The target is a DUF302 domain-containing protein from Chitinophaga.

Target sequence: MKTDKINTVIDQPFEQVLTAARKAIVNNGFLLLHEINPQAILASHQIVIGPIRQLLFFHPAYMQQLLQADPNAVIEVPLKLVLREVDDHSTAVTYSDPVLQLQDYSGLETLGSELSQRVTALLKELL

Starting nanobody (VHH), numbered sequentially along the chain: QVQLQESGGGLVQPGGSLRLSCAASGFTFSYTTMYWVRQAPEKGLEWVSTISHSGEDKYYKDSVKGRFTVSRDNAKNTLYLQMNSLKPEDAAQYYCAKLYPHPFIMKISTGPSFYRGQGTQVTVSS

Predicted complex (target, then binder):
């Protein structure tokens, strides 16, 4: 079984990592398309959890490249970064490696590599 | 060491108001999501409200929405709960709380665990 999920822990509080992640997404050539707030959703159903945020991001130029090569790969996008509070001073960051997400689609090796490089650069901006 | 001390409880008539306070120390309050929970006799611990680090996000149990307001003063390390239009079913021991840390890979098998203080009693005469 392959895993394309990468997990890391950043030694900073949740709100600081969230703010940095929003900036890093834009700085690395993406649009921040949507945020999903599981904490808020579960609270509306009377379920208590700590902070989690899902950041959905991509770019129309990348979508155009993807559609020209293999439209069946649309299910793999937008890319997603998941932030979860571990404690007062640390935040878990989880994402999927775009190289592995796209490796089984025709003509997407170059795009997969470029996206992986940009996501790696994005994560390096998170301290 | 995490320390939480609740105050402001008391006896009120139905429809009355109380303001609870919680003094916090031993952790970085301004980076910590805070919770109000309560426990009535012969009942388990019940979630009441959540407030984010900055106070920008606030969540409430449905039965208290519109009547209770959570707030915080990060400069004073203090959490508040304004309770208006109190009902007999609101009578309980009230606690301010923070979640225990969850290890990166540990399963959560029994729901959230809280650090909490000794609580403050709210009694609503019927």
């Amino acid at each position: 079984m392959k895993t394309d999920k990468i997990n890391t822990v950043i030694d900073q509080p949740f709100e600081q990592v969230l703010t940095a992640a929003r900036k890093a997404i834009v700085n690395n050539g993406f649009l921040l398309l949507h945020e999903i707030n599981p904490q808020a959703i579960l609270a509306s159903h009377q379920i208590v959890i700590g902070p989690i945020r899902q950041l959905l991001f991509f770019h129309p130029a990348y979508m155009q490249q993807l559609l020209q090569a293999d439209p069946n790969a649309v299910i793999e996008v937008p890319l997603k970064l998941v932030l979860r509070e571990v404690d007062d001073h640390s935040t878990a960051v989880t994402y999927s490696d775009p190289v592995l997400q796209l490796q089984d689609y025709s003509g997407l090796e170059t795009l997969g590599s470029e996206l992986s490089q940009r996501v790696t650069a994005l994560l390096k901006e998170l301290l | 060491q995490v320390q939480l001390q609740e105050s402001g409880g008391g006896l009120v008539q139905p429809g009355g108001s109380l303001r609870l306070s919680c003094a916090a120390s031993g952790f970085t309050f301004s980076y910590t999501t805070m919770y109000w929970v309560r426990q009535a006799p012969e009942k388990g611990l019940e979630w009441v409200s959540t407030i984010s680090h900055s106070g920008e996000d606030k969540y409430y149990k449905d039965s208290v929405k519109g009547r209770f307001t959570v707030s915080r003063d990060n400069a004073k390390n203090t959490l508040y709960l304004q309770m208006n239009s109190l009902k007999p079913e609101d009578a309980a021991q009230y606690y301010c709380a923070k979640l225990y840390p969850h290890p990166f890979i540990m399963k959560i098998s029994t729901g959230p665990s809280f650090y909490r203080g000794q609580g403050t009693q709210v009694t609503v005469s019927s």

All structures and changes in binding here are predicted by a computational model rather than measured.

What does Y35D, in the binder's CDR1, do to the starting design? The predicted effect is negative. Neither version can be placed reliably on the target, so contacts cannot explain the cost of trading an aromatic ring for a short acid. The starting design remains the template, meaning the best design so far, on which each mutation is made.

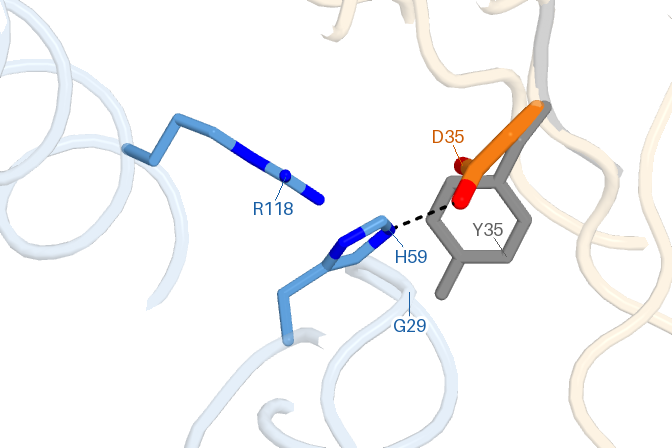
Y35D near target Gly29, His59 and Arg118, with the old binder laid onto the new pose, the old side chain gray, the new one orange and target residues blue. Here and below, any dashes link polar atoms that lie close in one sampled model; the text goes by what most predictions agree on, which may be fewer bonds.

How does Y31M, also in CDR1, compare with the template? It is expected to be a weaker binder. Methionine is hydrophobic but lacks tyrosine's flat ring and hydroxyl. Either feature might matter, though both poses are too uncertain to tell.

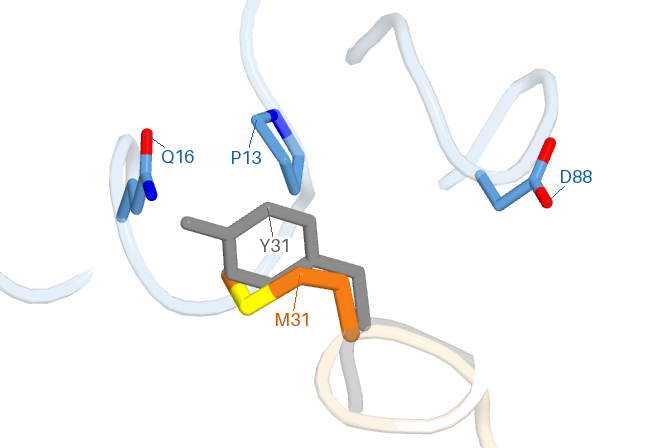
Y31M with target Pro13, Gln16 and Asp88.

What happens when D57S removes a charge from CDR2? Predicted binding weakens, and the template keeps Asp57. Serine can form hydrogen bonds but not salt bridges, so a lost charge pairing is one possibility. Neither design has a dependable pose to confirm it.

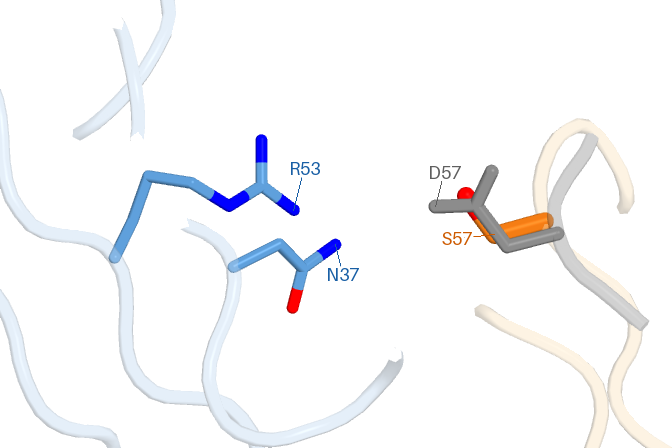
D57S with target Asn37 and Arg53.

Does F27Q, at the start of CDR1, make a difference? The predicted effect is neutral, and the template stays as it is. There are no trustworthy contacts to compare, but tolerance of a polar amide suggests that this aromatic ring contributes little to binding.

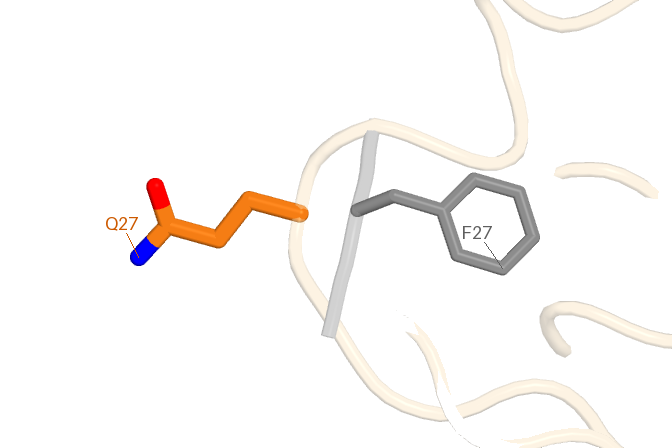
F27Q, with the old binder laid onto the new pose and no target residue near enough to draw.

What comes of Y59I in CDR2? This variant is expected to bind about as well as the template and is not adopted. Branched, hydrophobic isoleucine may be an adequate substitute for the ring, although the binding geometry is unresolved for both.

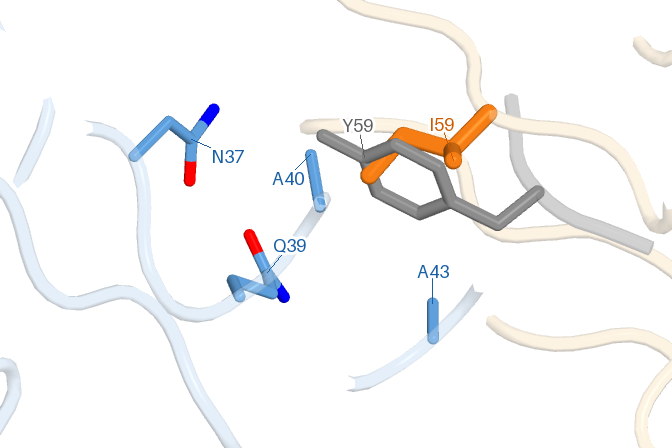
Y59I with target Asn37, Gln39, Ala40 and Ala43.

How does the design respond to S52R in the same loop? The predicted effect is negative. A small hydroxyl side chain gives way to a long, positively charged one, which may be hard to accommodate. Without a settled pose for either design, crowding is only a guess.

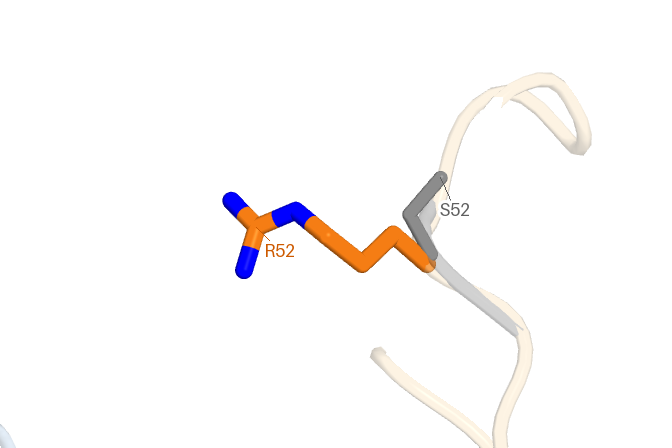
S52R, with the old binder overlaid on the new pose and no target residue within drawing range.

What does P101S do in CDR3? Predicted binding is essentially unchanged, so the binder keeps Pro101. Serine frees the backbone from proline's ring, which hints that rigidity here is not critical. Neither model offers reliable contacts.

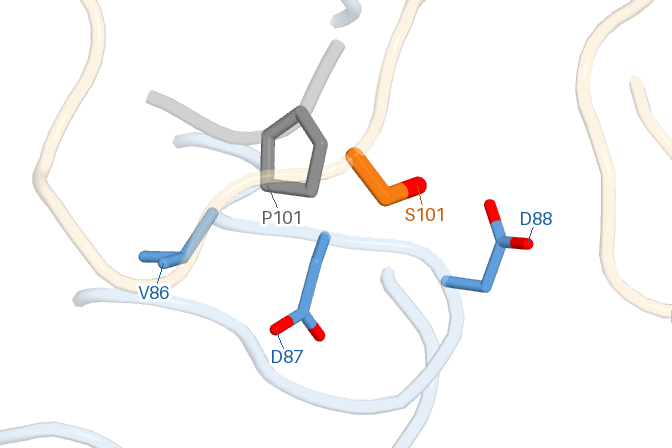
P101S with target Val86, Asp87 and Asp88.

How does Y35W, which enlarges an aromatic side chain in CDR1, fare? It is expected to be a weaker binder, and its placement is as uncertain as the template's. Since both aspartate and tryptophan fall short, the position may need tyrosine's particular size or its hydroxyl.

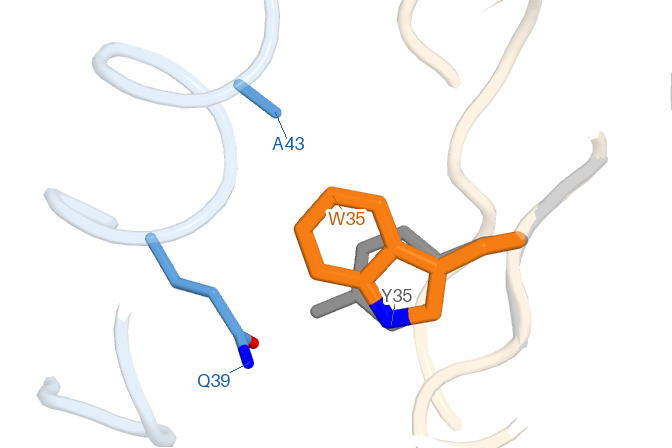
Y35W near target Gln39 and Ala43, with the old binder laid onto the new pose.

What follows when T33K adds a positive charge to CDR1? The effect is predicted to be negative. Lysine is longer and more flexible than the compact, branched threonine, but the doubtful poses leave open whether shape or charge is responsible.

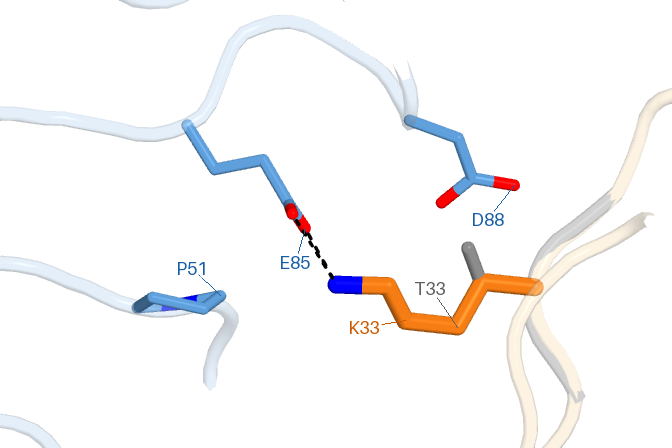
T33K near target Pro51, Glu85 and Asp88, with the old binder laid onto the new pose.

And P101R, which puts a positive charge in CDR3? This trial has a neutral predicted effect and leaves the template in place. The pose remains undetermined, but similar results for proline, serine and arginine suggest a permissive position in this template.

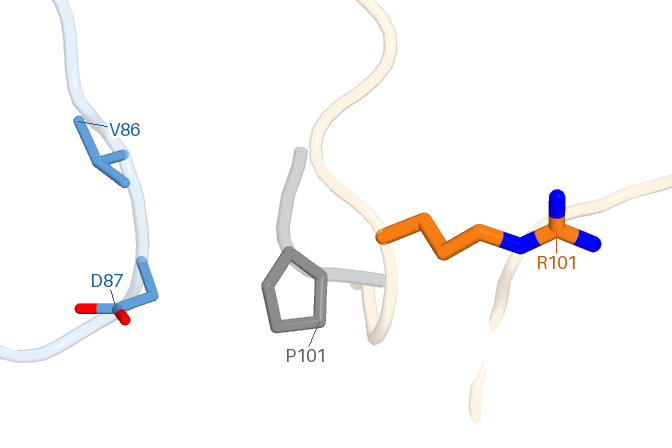
P101R with target Val86 and Asp87.

What is the effect of T50D at the base of CDR2? The variant is expected to be a weaker binder. No dependable contacts account for this. A carboxylate is costly to shield from water, which could matter if the position is partly buried.

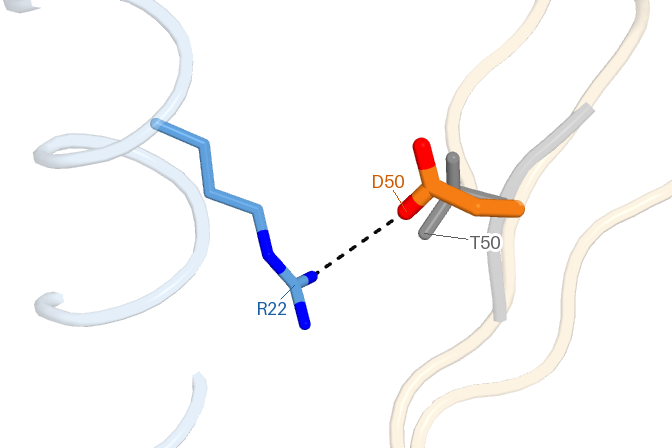
T50D near target Arg22, with the old binder laid onto the new pose.

What happens when Y31A trims a CDR1 side chain to a methyl group? The predicted effect is negative, again with no reliable placement. Neither small alanine nor flexible methionine replaces the binder's Tyr31, which points to a role for its broad ring or hydroxyl.

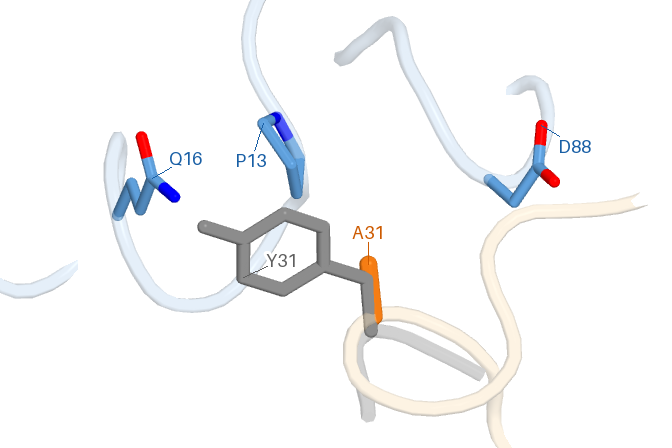
Y31A with target Pro13, Gln16 and Asp88.

How does K98Y, near the start of CDR3, turn out? A weaker binder is expected, so Lys98 stays in the template. Tyrosine adds aromatic surface but gives up a positive charge. That charge may be useful, though neither pose is firm enough to identify a partner.

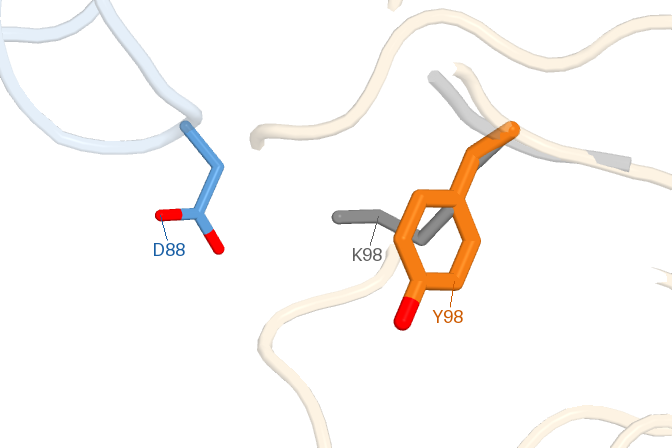
K98Y with target Asp88.

What does P112W do toward the far end of CDR3? Its predicted effect is positive, and the variant becomes the template. The binder now takes a defined pose, yet its Trp112 makes no consistent contact with the target. The benefit may therefore be indirect, perhaps because replacing proline with a large aromatic residue changes how the loop sits against the nanobody.

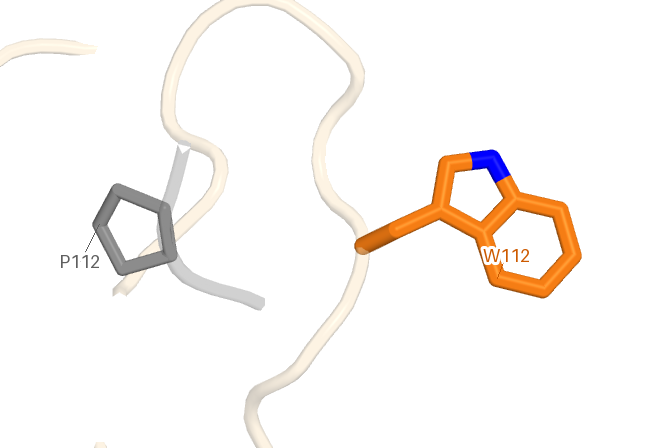
P112W, with the old binder laid onto the new pose and no target residue close enough to show.

With Trp112 in the binder, how does L99I in CDR3 compare? It is expected to be a weaker binder and is set aside. The template's Leu99 rests against target Ile49, whereas the isoleucine variant has no well-defined pose. The two side chains are the same size, so branching closer to the backbone may disturb the packing or the loop's shape.

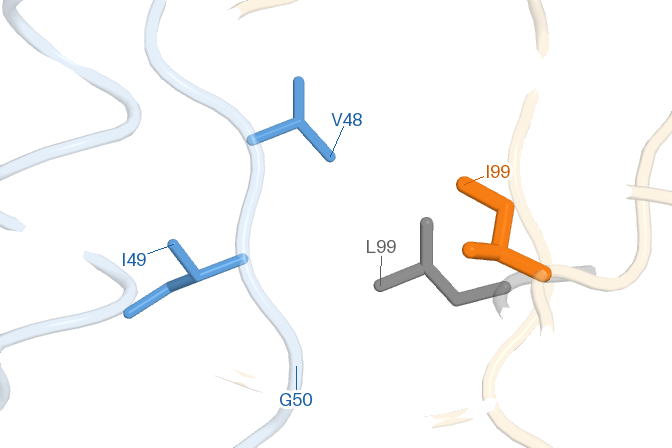
L99I with target Val48, Ile49 and Gly50.

What about L99R at the same position? The predicted effect is strongly positive, making this the new template. In place of leucine's contact with target Ile49, Arg99 lies against target Gly50 and forms a salt bridge with target Glu85. Arginine seems to suit the site because its long stem can pack while its charged tip reaches the acid.

Contacts shift elsewhere too. Target Asp88 gains a hydrogen bond from binder Thr32 and a salt bridge from binder Lys98, and binder Ile105 settles against target Ile47, while binder Phe104 loses its contact with Glu85. The large gain may reflect this wider reseating as well as the arginine's own contacts.

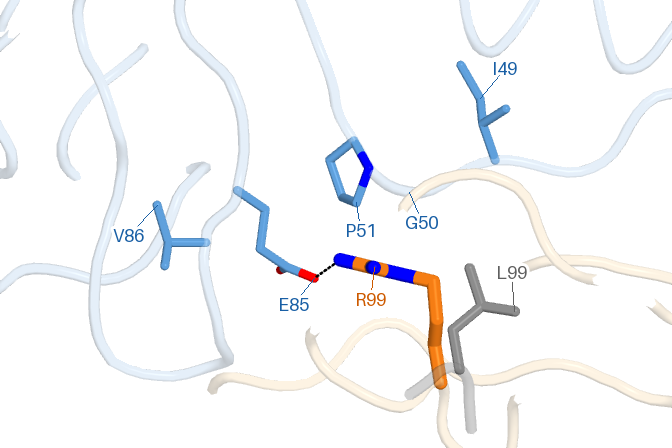
L99R with target Ile49, Gly50, Pro51, Glu85 and Val86.

What happens when R99E reverses that charge? The result is expected to be a far weaker binder, and the template retains Arg99. The salt bridge to target Glu85 is no longer possible, and the binder cannot be placed with confidence. Repulsion between the two glutamates is a likely cause, consistent with neutral leucine also ranking well below arginine.

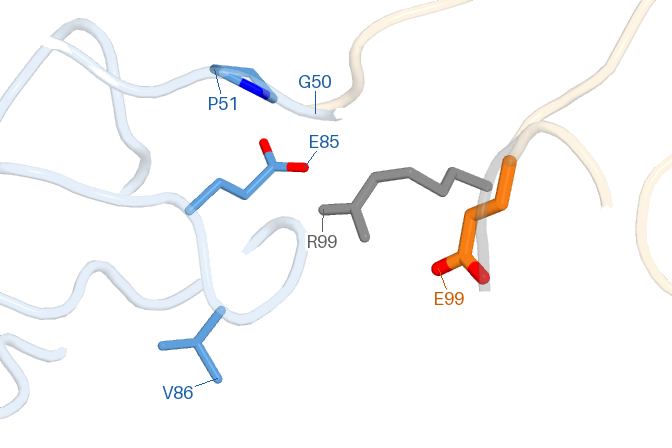
R99E laid onto the earlier design's pose, with target Gly50, Pro51, Glu85 and Val86.

How does H53S in CDR2 affect the template? The predicted effect is positive, and the mutation is kept. Binder His53 presses against target Glu15 and hydrogen-bonds to both its backbone and its side chain, while Ser53 makes only the side-chain hydrogen bond. The contacts alone do not explain the gain, but a small hydroxyl may fit beside the carboxylate with less strain than a histidine ring.

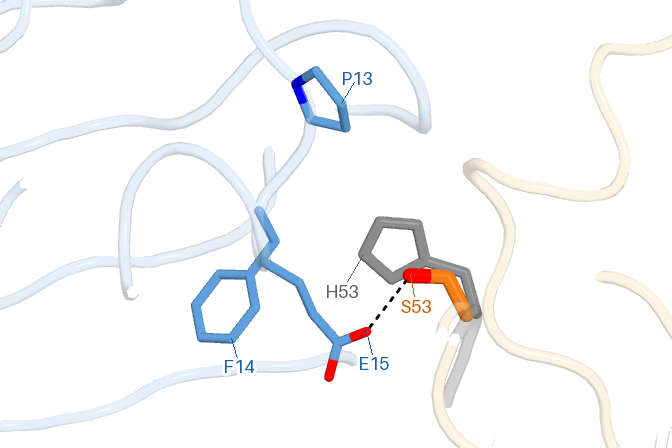
H53S with target Pro13, Phe14 and Glu15.

The best design overall carries H53S+L99R+P112W. It has a confidently modelled interface and is expected to be a far stronger binder than the starting nanobody.

Final sequence: QVQLQESGGGLVQPGGSLRLSCAASGFTFSYTTMYWVRQAPEKGLEWVSTISSSGEDKYYKDSVKGRFTVSRDNAKNTLYLQMNSLKPEDAAQYYCAKRYPHPFIMKISTGWSFYRGQGTQVTVSS

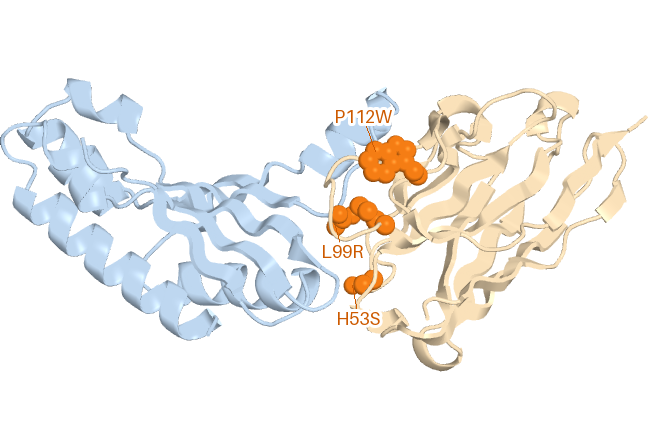
The whole final complex, with the target pale blue, the binder pale orange and the side chains changed by H53S+L99R+P112W as orange spheres.

Against this target, the predictions favor positive charges placed to meet specific acids: binder Arg99 with target Glu85, and binder Lys98 with target Asp88. CDR1 supports this patch, with Thr32 hydrogen-bonding to target Asp88 and the ring of binder Tyr31 lying against target Pro13, Asp88 and His89.

Around target Glu15, they favor small hydroxyl side chains, as binder Ser52, Ser53 and Ser54 all hydrogen-bond to it. An acid is preferred to serine at binder position 57, where a salt bridge with target Arg53 may outweigh the nearby like charge of Glu15.

The target's loop from Ile47 to Pro51 calls for hydrophobic packing and backbone pairing. Binder Phe104 covers target Ile49 through Ile52 as well as Arg84, and binder Phe104 and Met106 form backbone hydrogen bonds with target Gly50 and Val48, respectively. Binder Ile105 meets target Ile47 and Ile49, while binder Tyr35, Trp47, Met106 and Ile108 gather around target Val48. Tyr35 also hydrogen-bonds to the backbone of target Ile49, and it is the only one of these binder residues tested by mutation. Tryptophan is favored over proline at binder position 112, apparently indirectly.

Binder positions 27, 59 and 101 tolerate the substitutions tried, though only in a template with an uncertain pose. The predictions argue against replacing the binder's Tyr31, Tyr35 or Lys98, against isoleucine at 99, and against an acid at 50 or, above all, at 99. Lysine at 33 and arginine at 52 are also disfavored, so added positive charge appears to help only where the side chain both fits and reaches an acidic partner.